# A nanobody against a mixed polar and hydrophobic site on a TIGR00295 protein

Hydrophobic side chains gain from being buried, whereas charged groups and exposed backbone need new partners when their water is displaced. This site on an archaeal TIGR00295 family protein posed both problems at once, with isoleucines and a phenylalanine lying among charged residues and polar loops.

Target sequence: MRLSFNESIELLKNAGAHESVINHCLMVSRKSAEIAEKILKNGYKVNVKLCQIGGLLHDIGRAKTHTIFHGVEGAELLKDYPELASIAKRHIGGGITEKEAVIIGLPAEDYQPVTLEEKIVCYADKLVQGEKFADSADDEIKKLSKKLGKNHPSIKRLKKIESELKELMK

Starting nanobody: QVQLQESGGGLVQPGGSLRLSCAASGFTGSNYVMSWVRQAPGEGREWVSSIDSTGGRTYYADSVKGRFTIARDNVKNTLYLLMDSLKSDDTAVYYCARYDDDTGPTSWGQGTQVTVSS

All structures and binding changes described here were computed rather than measured. Numbering is sequential along each chain and follows no antibody scheme. Each trial mutated the template, meaning the best design so far, and was judged against it.

## CDR3, CDR2 and the surface around the target's Phe69

The first trial changed arginine 57 to tyrosine and tyrosine 99 to leucine, and it scored below the template. In CDR2, Arg57 had formed a salt bridge with the target's Glu73, despite lying against the like-charged Lys64. In CDR3, Tyr99 had rested on the target's Thr67, Ile68, Phe69 and Ile104 and hydrogen-bonded to the backbone of Ile104 and Gly105. The variant could not be placed reliably, and either mutation might have been responsible.

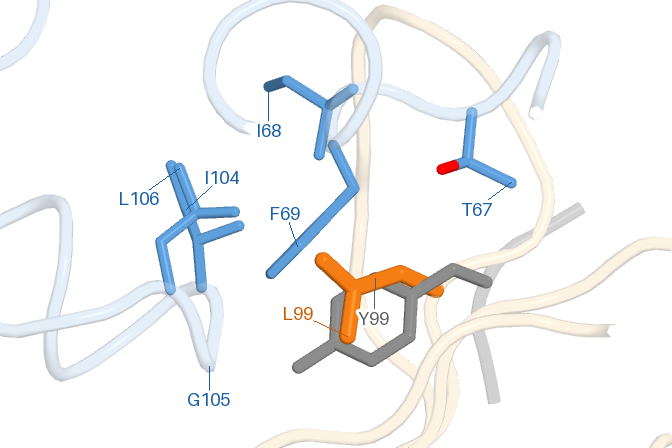
Tyrosine 99 to leucine, with the old side chain gray, the new one orange and target residues, including Ile68, Phe69 and Ile104, blue. These views use one predicted model apiece and draw its polar contacts as dashes; the text goes by what most predictions agree on, which may be fewer bonds.

Changing tyrosine 99 to tryptophan along with aspartate 102 to leucine was predicted to diminish binding greatly. Tryptophan is bulkier than tyrosine and lacks its hydroxyl, while leucine could not reproduce the salt bridge from Asp102 to the target's Arg62. The new contacts were uncertain, and the two effects could not be separated.

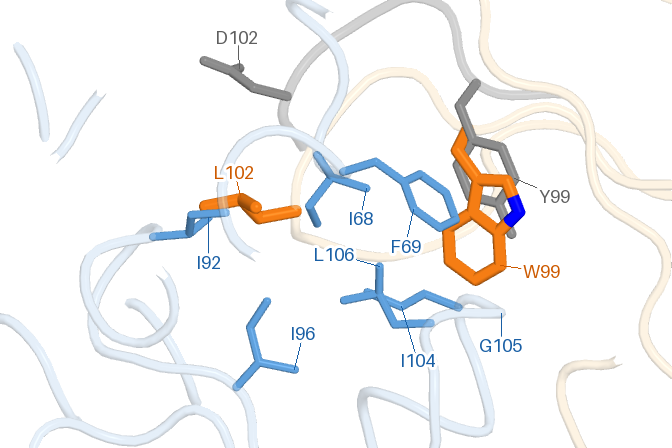
Tyrosine 99 to tryptophan and aspartate 102 to leucine, overlaid on the template's pose, with the target's Ile68, Phe69 and Ile104.

When the next trial took serine 50 to isoleucine, the modelled interface deteriorated. This CDR2 serine had only grazed the target's Phe69. There may have been too little room for a branched side chain, although no dependable structure emerged to show it.

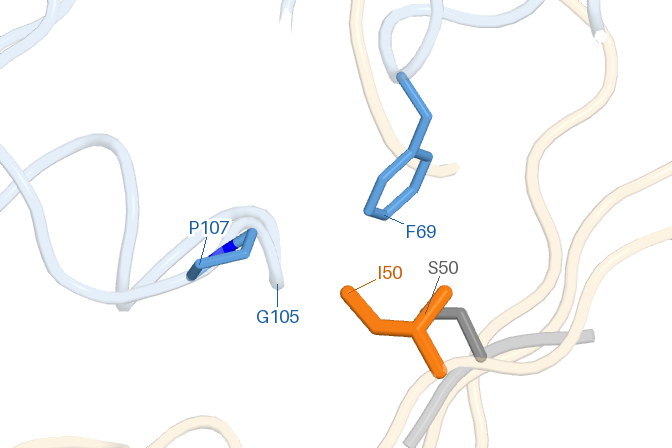
Serine 50 to isoleucine, with the target's Phe69, Gly105 and Pro107.

A variant combining serine 35 to tyrosine with aspartate 100 to asparagine scored far below the template. Ser35 in CDR1 had lightly touched the target's Phe69 and Gly105, and Asp100 in CDR3 had just reached its Thr67. Such faint contacts did not explain the loss, and the variant's position was unresolved.

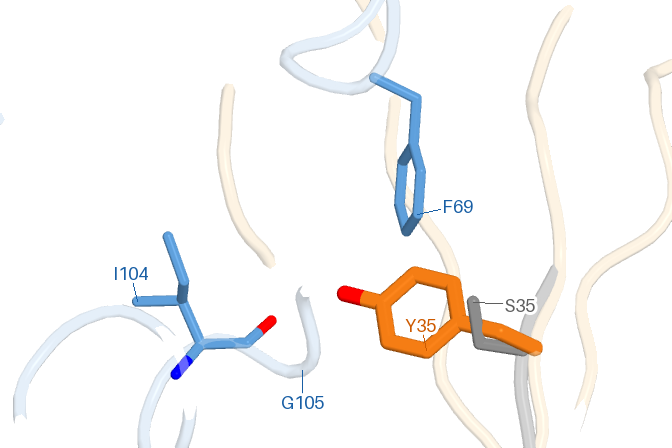
Serine 35 to tyrosine, overlaid on the template's pose, with the target's Phe69, Ile104 and Gly105.

## The charged contacts

Mutating arginine 57 to aspartate was expected to reduce affinity sharply. An acid might have suited the target's Lys64, but it also replaced the salt bridge to Glu73 with possible repulsion. No clear binding mode was found, so I could only infer that pairing with Glu73 mattered more.

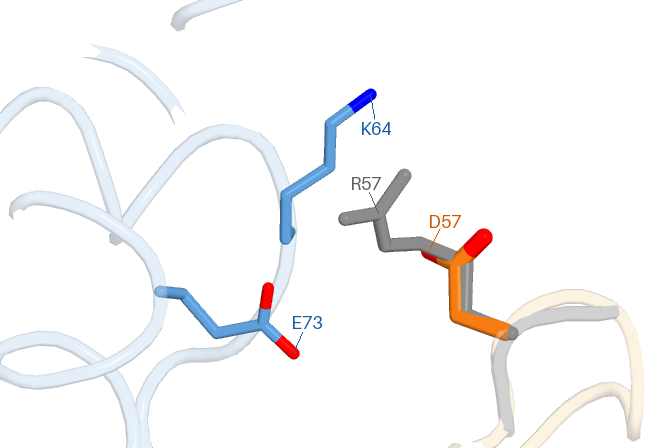
Arginine 57 to aspartate, overlaid on the template's pose, with the target's Lys64 and Glu73.

Aspartate 102 to serine, tried alone, was predicted to be highly damaging. Serine kept the position polar but removed the charge that had paired with the target's Arg62. Although the new geometry was uncertain, this suggested that the template relied on that salt bridge, which the earlier leucine could not have formed either.

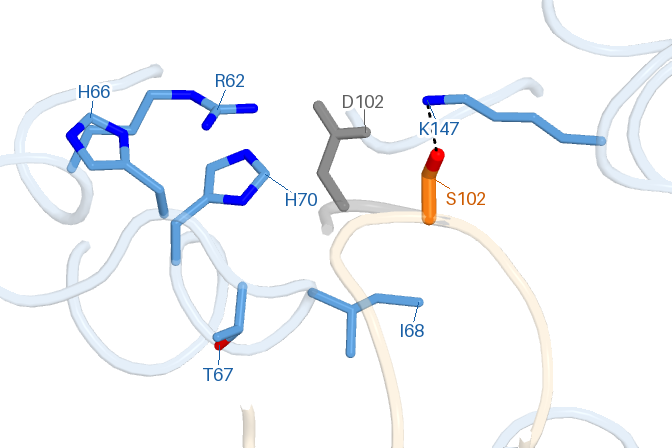
Aspartate 102 to serine, with target residues including Arg62, His66 and His70.

Serine 50 to isoleucine was then paired with aspartate 101 to serine, and the modelled interface deteriorated severely. Asp101 in CDR3 had made a backbone-to-backbone hydrogen bond with the target's Ile68 and a salt bridge with its Lys147. The pair gave no trustworthy pose, but it fared worse than Ile50 alone, perhaps because Ser101 gave up the charge and offered little in exchange. None of the mutations so far was kept.

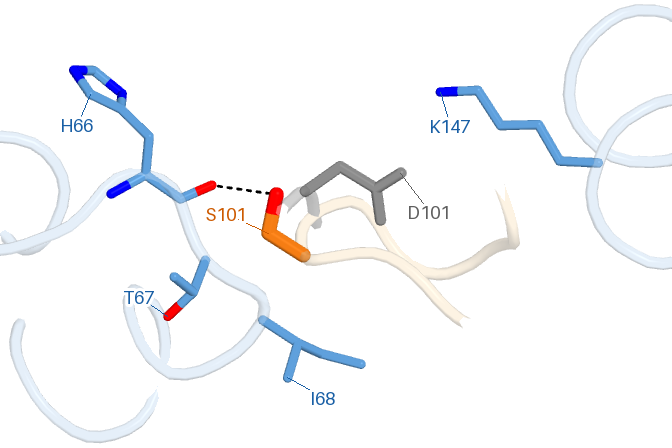
Aspartate 101 to serine, with the target's His66, Thr67, Ile68 and Lys147.

## CDR3 beside the target's Ile68 and Lys147

The mutation of threonine 103 to valine was expected to enhance affinity. Threonine had leaned on the target's Lys147, and valine, with a methyl in place of the hydroxyl, reached Leu148 as well, plausibly a better match for that nonpolar surface. Elsewhere, the binder's Ser35 gained a hydrogen bond to the target's Gly105 backbone, while Arg45 lost its bond to the target's Ile103 backbone and Arg57 stopped touching the target's Lys64. This variant became the template.

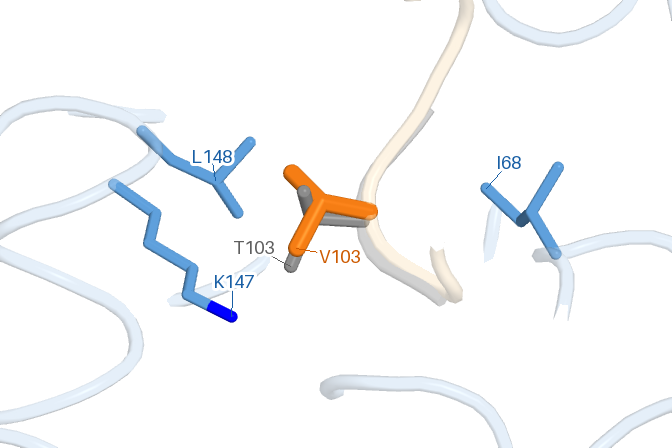
Threonine 103 to valine, with the target's Ile68, Lys147 and Leu148.

The following trial changed aspartate 101 to phenylalanine and returned valine 103 to threonine, which was predicted to boost binding greatly. In the template, Asp101 had held the target's Ile68 through a backbone hydrogen bond. Phe101 instead lay against the target's Thr67, Ile68, His70, Ile92 and Lys147, while Thr103 made no consistent contact. The nanobody shifted, bringing its Asn31, Val33 and Val37 onto the target's His66, Ile68 and Val102, respectively. It gave up the Ser35 hydrogen bond, along with contacts from Arg57 to the target's Glu76 and from Tyr99 to the target's Thr67.

With the valine reverted, Phe101 was the only difference from the starting nanobody, and the variant scored far above that too. The gain over the start therefore belonged to phenylalanine, probably through burial of its broad ring. This design was carried forward as the template.

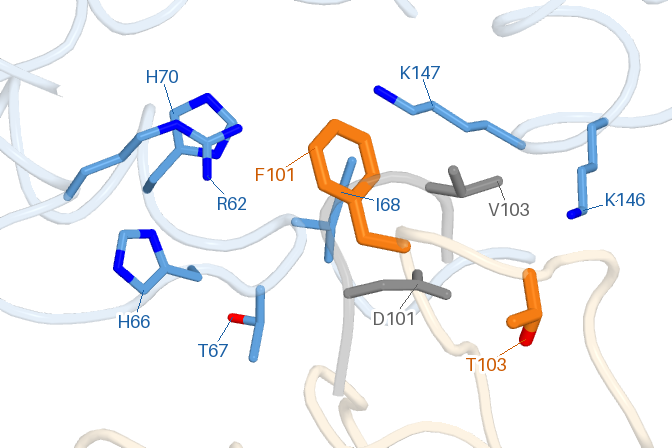
Aspartate 101 to phenylalanine and valine 103 to threonine, with target residues including Thr67, Ile68, His70 and Lys147.

## The target's Thr65 loop and the binder's aromatic residues

Changing aspartate 52 to glycine gave a design that scored far below the new template. Asp52 in CDR2 had hydrogen-bonded to the target's Thr65 and touched Thr67, though it sat near the like-charged Glu73. Glycine has no side chain for those contacts and may have loosened the loop, but the complex was too uncertain to confirm this.

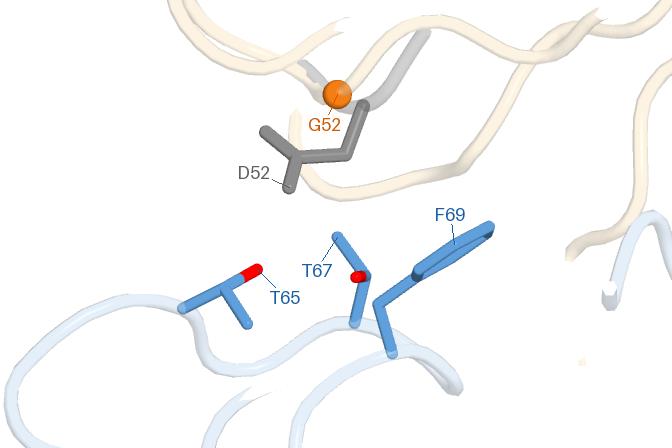
Aspartate 52 to glycine, overlaid on the template's pose, with the target's Thr65, Thr67 and Phe69.

Together, tyrosine 99 to glycine and phenylalanine 101 to histidine were expected to reduce affinity substantially. Glycine removed the ring that had covered the target's Ile68 and Ile104, and histidine put a smaller, more polar ring where Phe101 had nestled. Either could have cost hydrophobic contact, and no reliable arrangement was predicted.

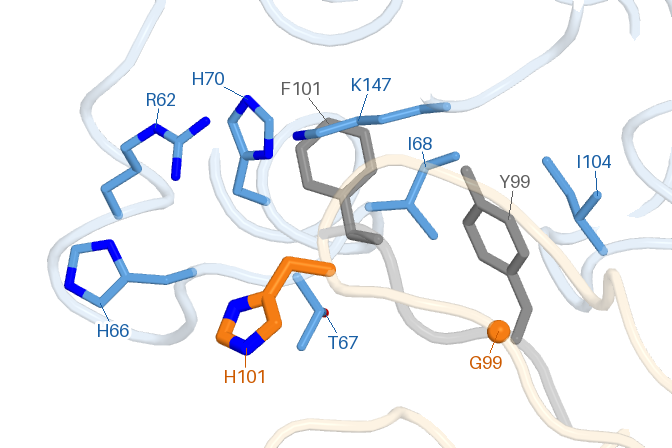
Tyrosine 99 to glycine and phenylalanine 101 to histidine, with target residues including Ile68, His70 and Ile104.

With tyrosine 99 to methionine as the sole mutation, the modelled interface deteriorated badly. Methionine's contacts could not be assigned, but the result suggested that a flexible hydrophobic chain was no substitute for tyrosine's particular shape against the target's Ile68 and Ile104.

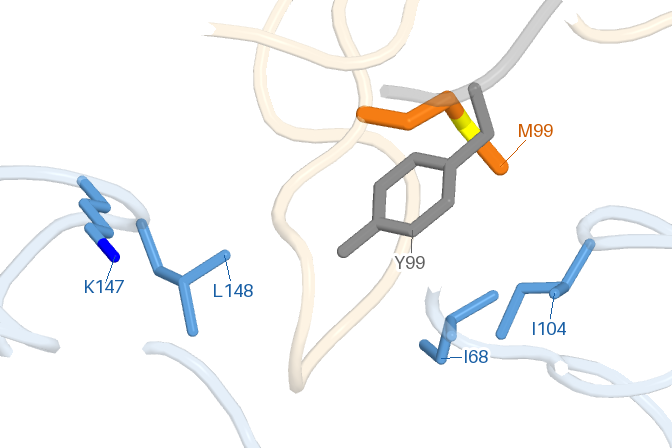
Tyrosine 99 to methionine, with the target's Ile68, Ile104, Lys147 and Leu148.

Next came asparagine 31 to glycine with threonine 54 to isoleucine, a combination predicted to be very damaging. Asn31 in CDR1 had rested against the target's His66 and Thr67, whereas glycine merely brushed Thr67. Thr54 in CDR2 had hydrogen-bonded to the target's Thr65, whereas isoleucine, lacking a hydroxyl, found no lasting contact. Both mutations thinned the contacts with the same loop, so neither could be singled out.

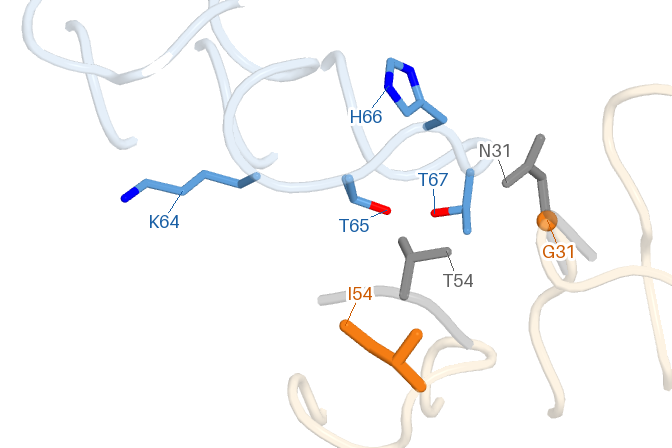
Asparagine 31 to glycine and threonine 54 to isoleucine, with the target's Lys64, Thr65, His66 and Thr67.

The trial of tyrosine 59 to leucine with phenylalanine 101 to isoleucine scored far below the template. Tyr59 in CDR2 had both touched the target's Phe69 and hydrogen-bonded to its Glu73, a double role that leucine cannot fill. Isoleucine, for its part, lacks the reach and flat face of Phe101. The variant's placement was doubtful, and each mutation's share of the loss was unknown.

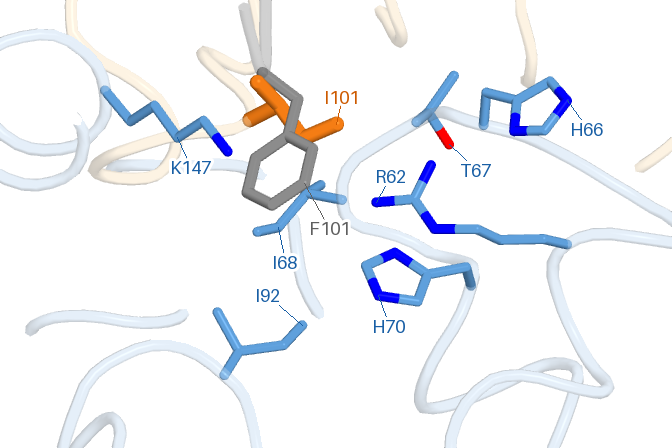
Phenylalanine 101 to isoleucine, overlaid on the template's pose, with target residues including Ile68, His70 and Ile92.

Taking tyrosine 99 to arginine was predicted to diminish binding severely. No convincing pose resulted, but a flexible, charged side chain presumably made a poor replacement for the ring on the target's Ile68 and Ile104.

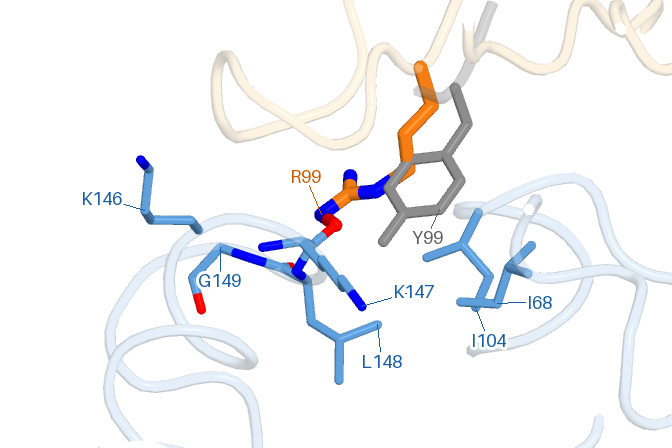
Tyrosine 99 to arginine, with target residues including Ile68, Ile104 and Lys147.

Aspartate 52 to asparagine was expected to reduce affinity by a wide margin. The amide is similar in size, could in principle still hydrogen-bond to the target's Thr65, and should have eased repulsion from its Glu73. The old contacts thus did not explain the result, and the new ones were undefined. Taken with the glycine trial, it hinted that the carboxylate itself mattered.

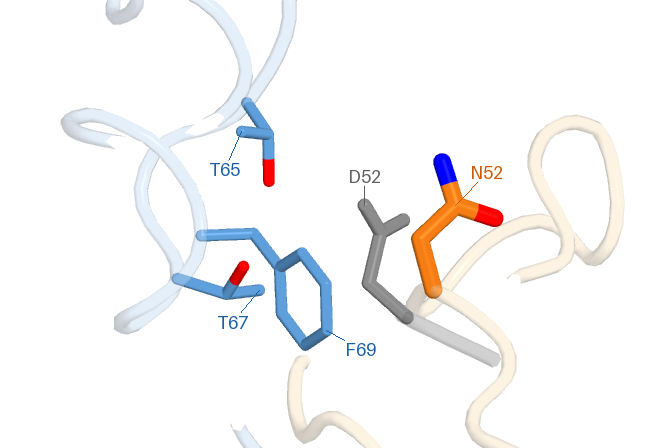
Aspartate 52 to asparagine, overlaid on the template's pose, with the target's Thr65, Thr67 and Phe69.

## The interface as a whole

The best design was the starting nanobody with one net mutation, aspartate 101 to phenylalanine. It scored far above the start, and its interface was predicted with confidence.

Final sequence: QVQLQESGGGLVQPGGSLRLSCAASGFTGSNYVMSWVRQAPGEGREWVSSIDSTGGRTYYADSVKGRFTIARDNVKNTLYLLMDSLKSDDTAVYYCARYDFDTGPTSWGQGTQVTVSS

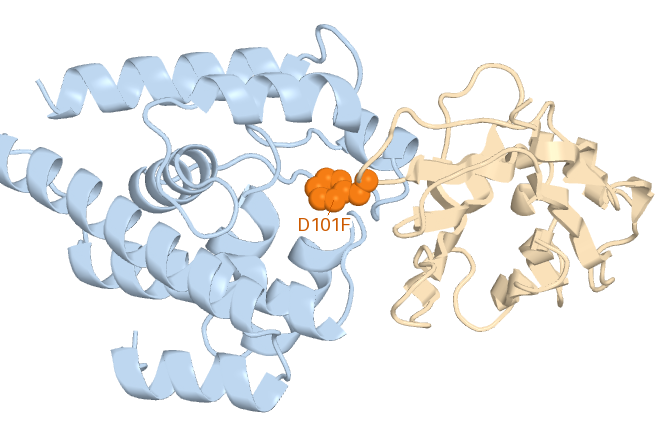
The final complex, with the target pale blue, the binder pale orange and its Phe101 side chain as orange spheres.

The predictions favored a binder with two aromatic rings in CDR3: Phe101 against the target's Ile68, His70, Ile92 and Lys147, and Tyr99 across its Ile68 and Ile104. Beside them they favored a polar CDR2, with Asp52 and Thr54 bonding to the target's Thr65, Arg57 and Tyr59 engaging its Glu73, and a small Ser50 next to its Phe69. The evidence for Thr54 and Tyr59, as for Asn31 in CDR1, came only from paired mutations. The binder's Val33, Val37, Trp47, Thr106 and Trp108 added further contacts but were never varied.

The predictions argued against replacing Tyr99, putting a bulky branched residue at position 50, reversing the charge at 57 or removing the acid at 52. They also favored keeping Asp102, although its salt bridge was not among the final contacts. Overall, they favored adding aromatic surface at position 101 while preserving the polar partners around it.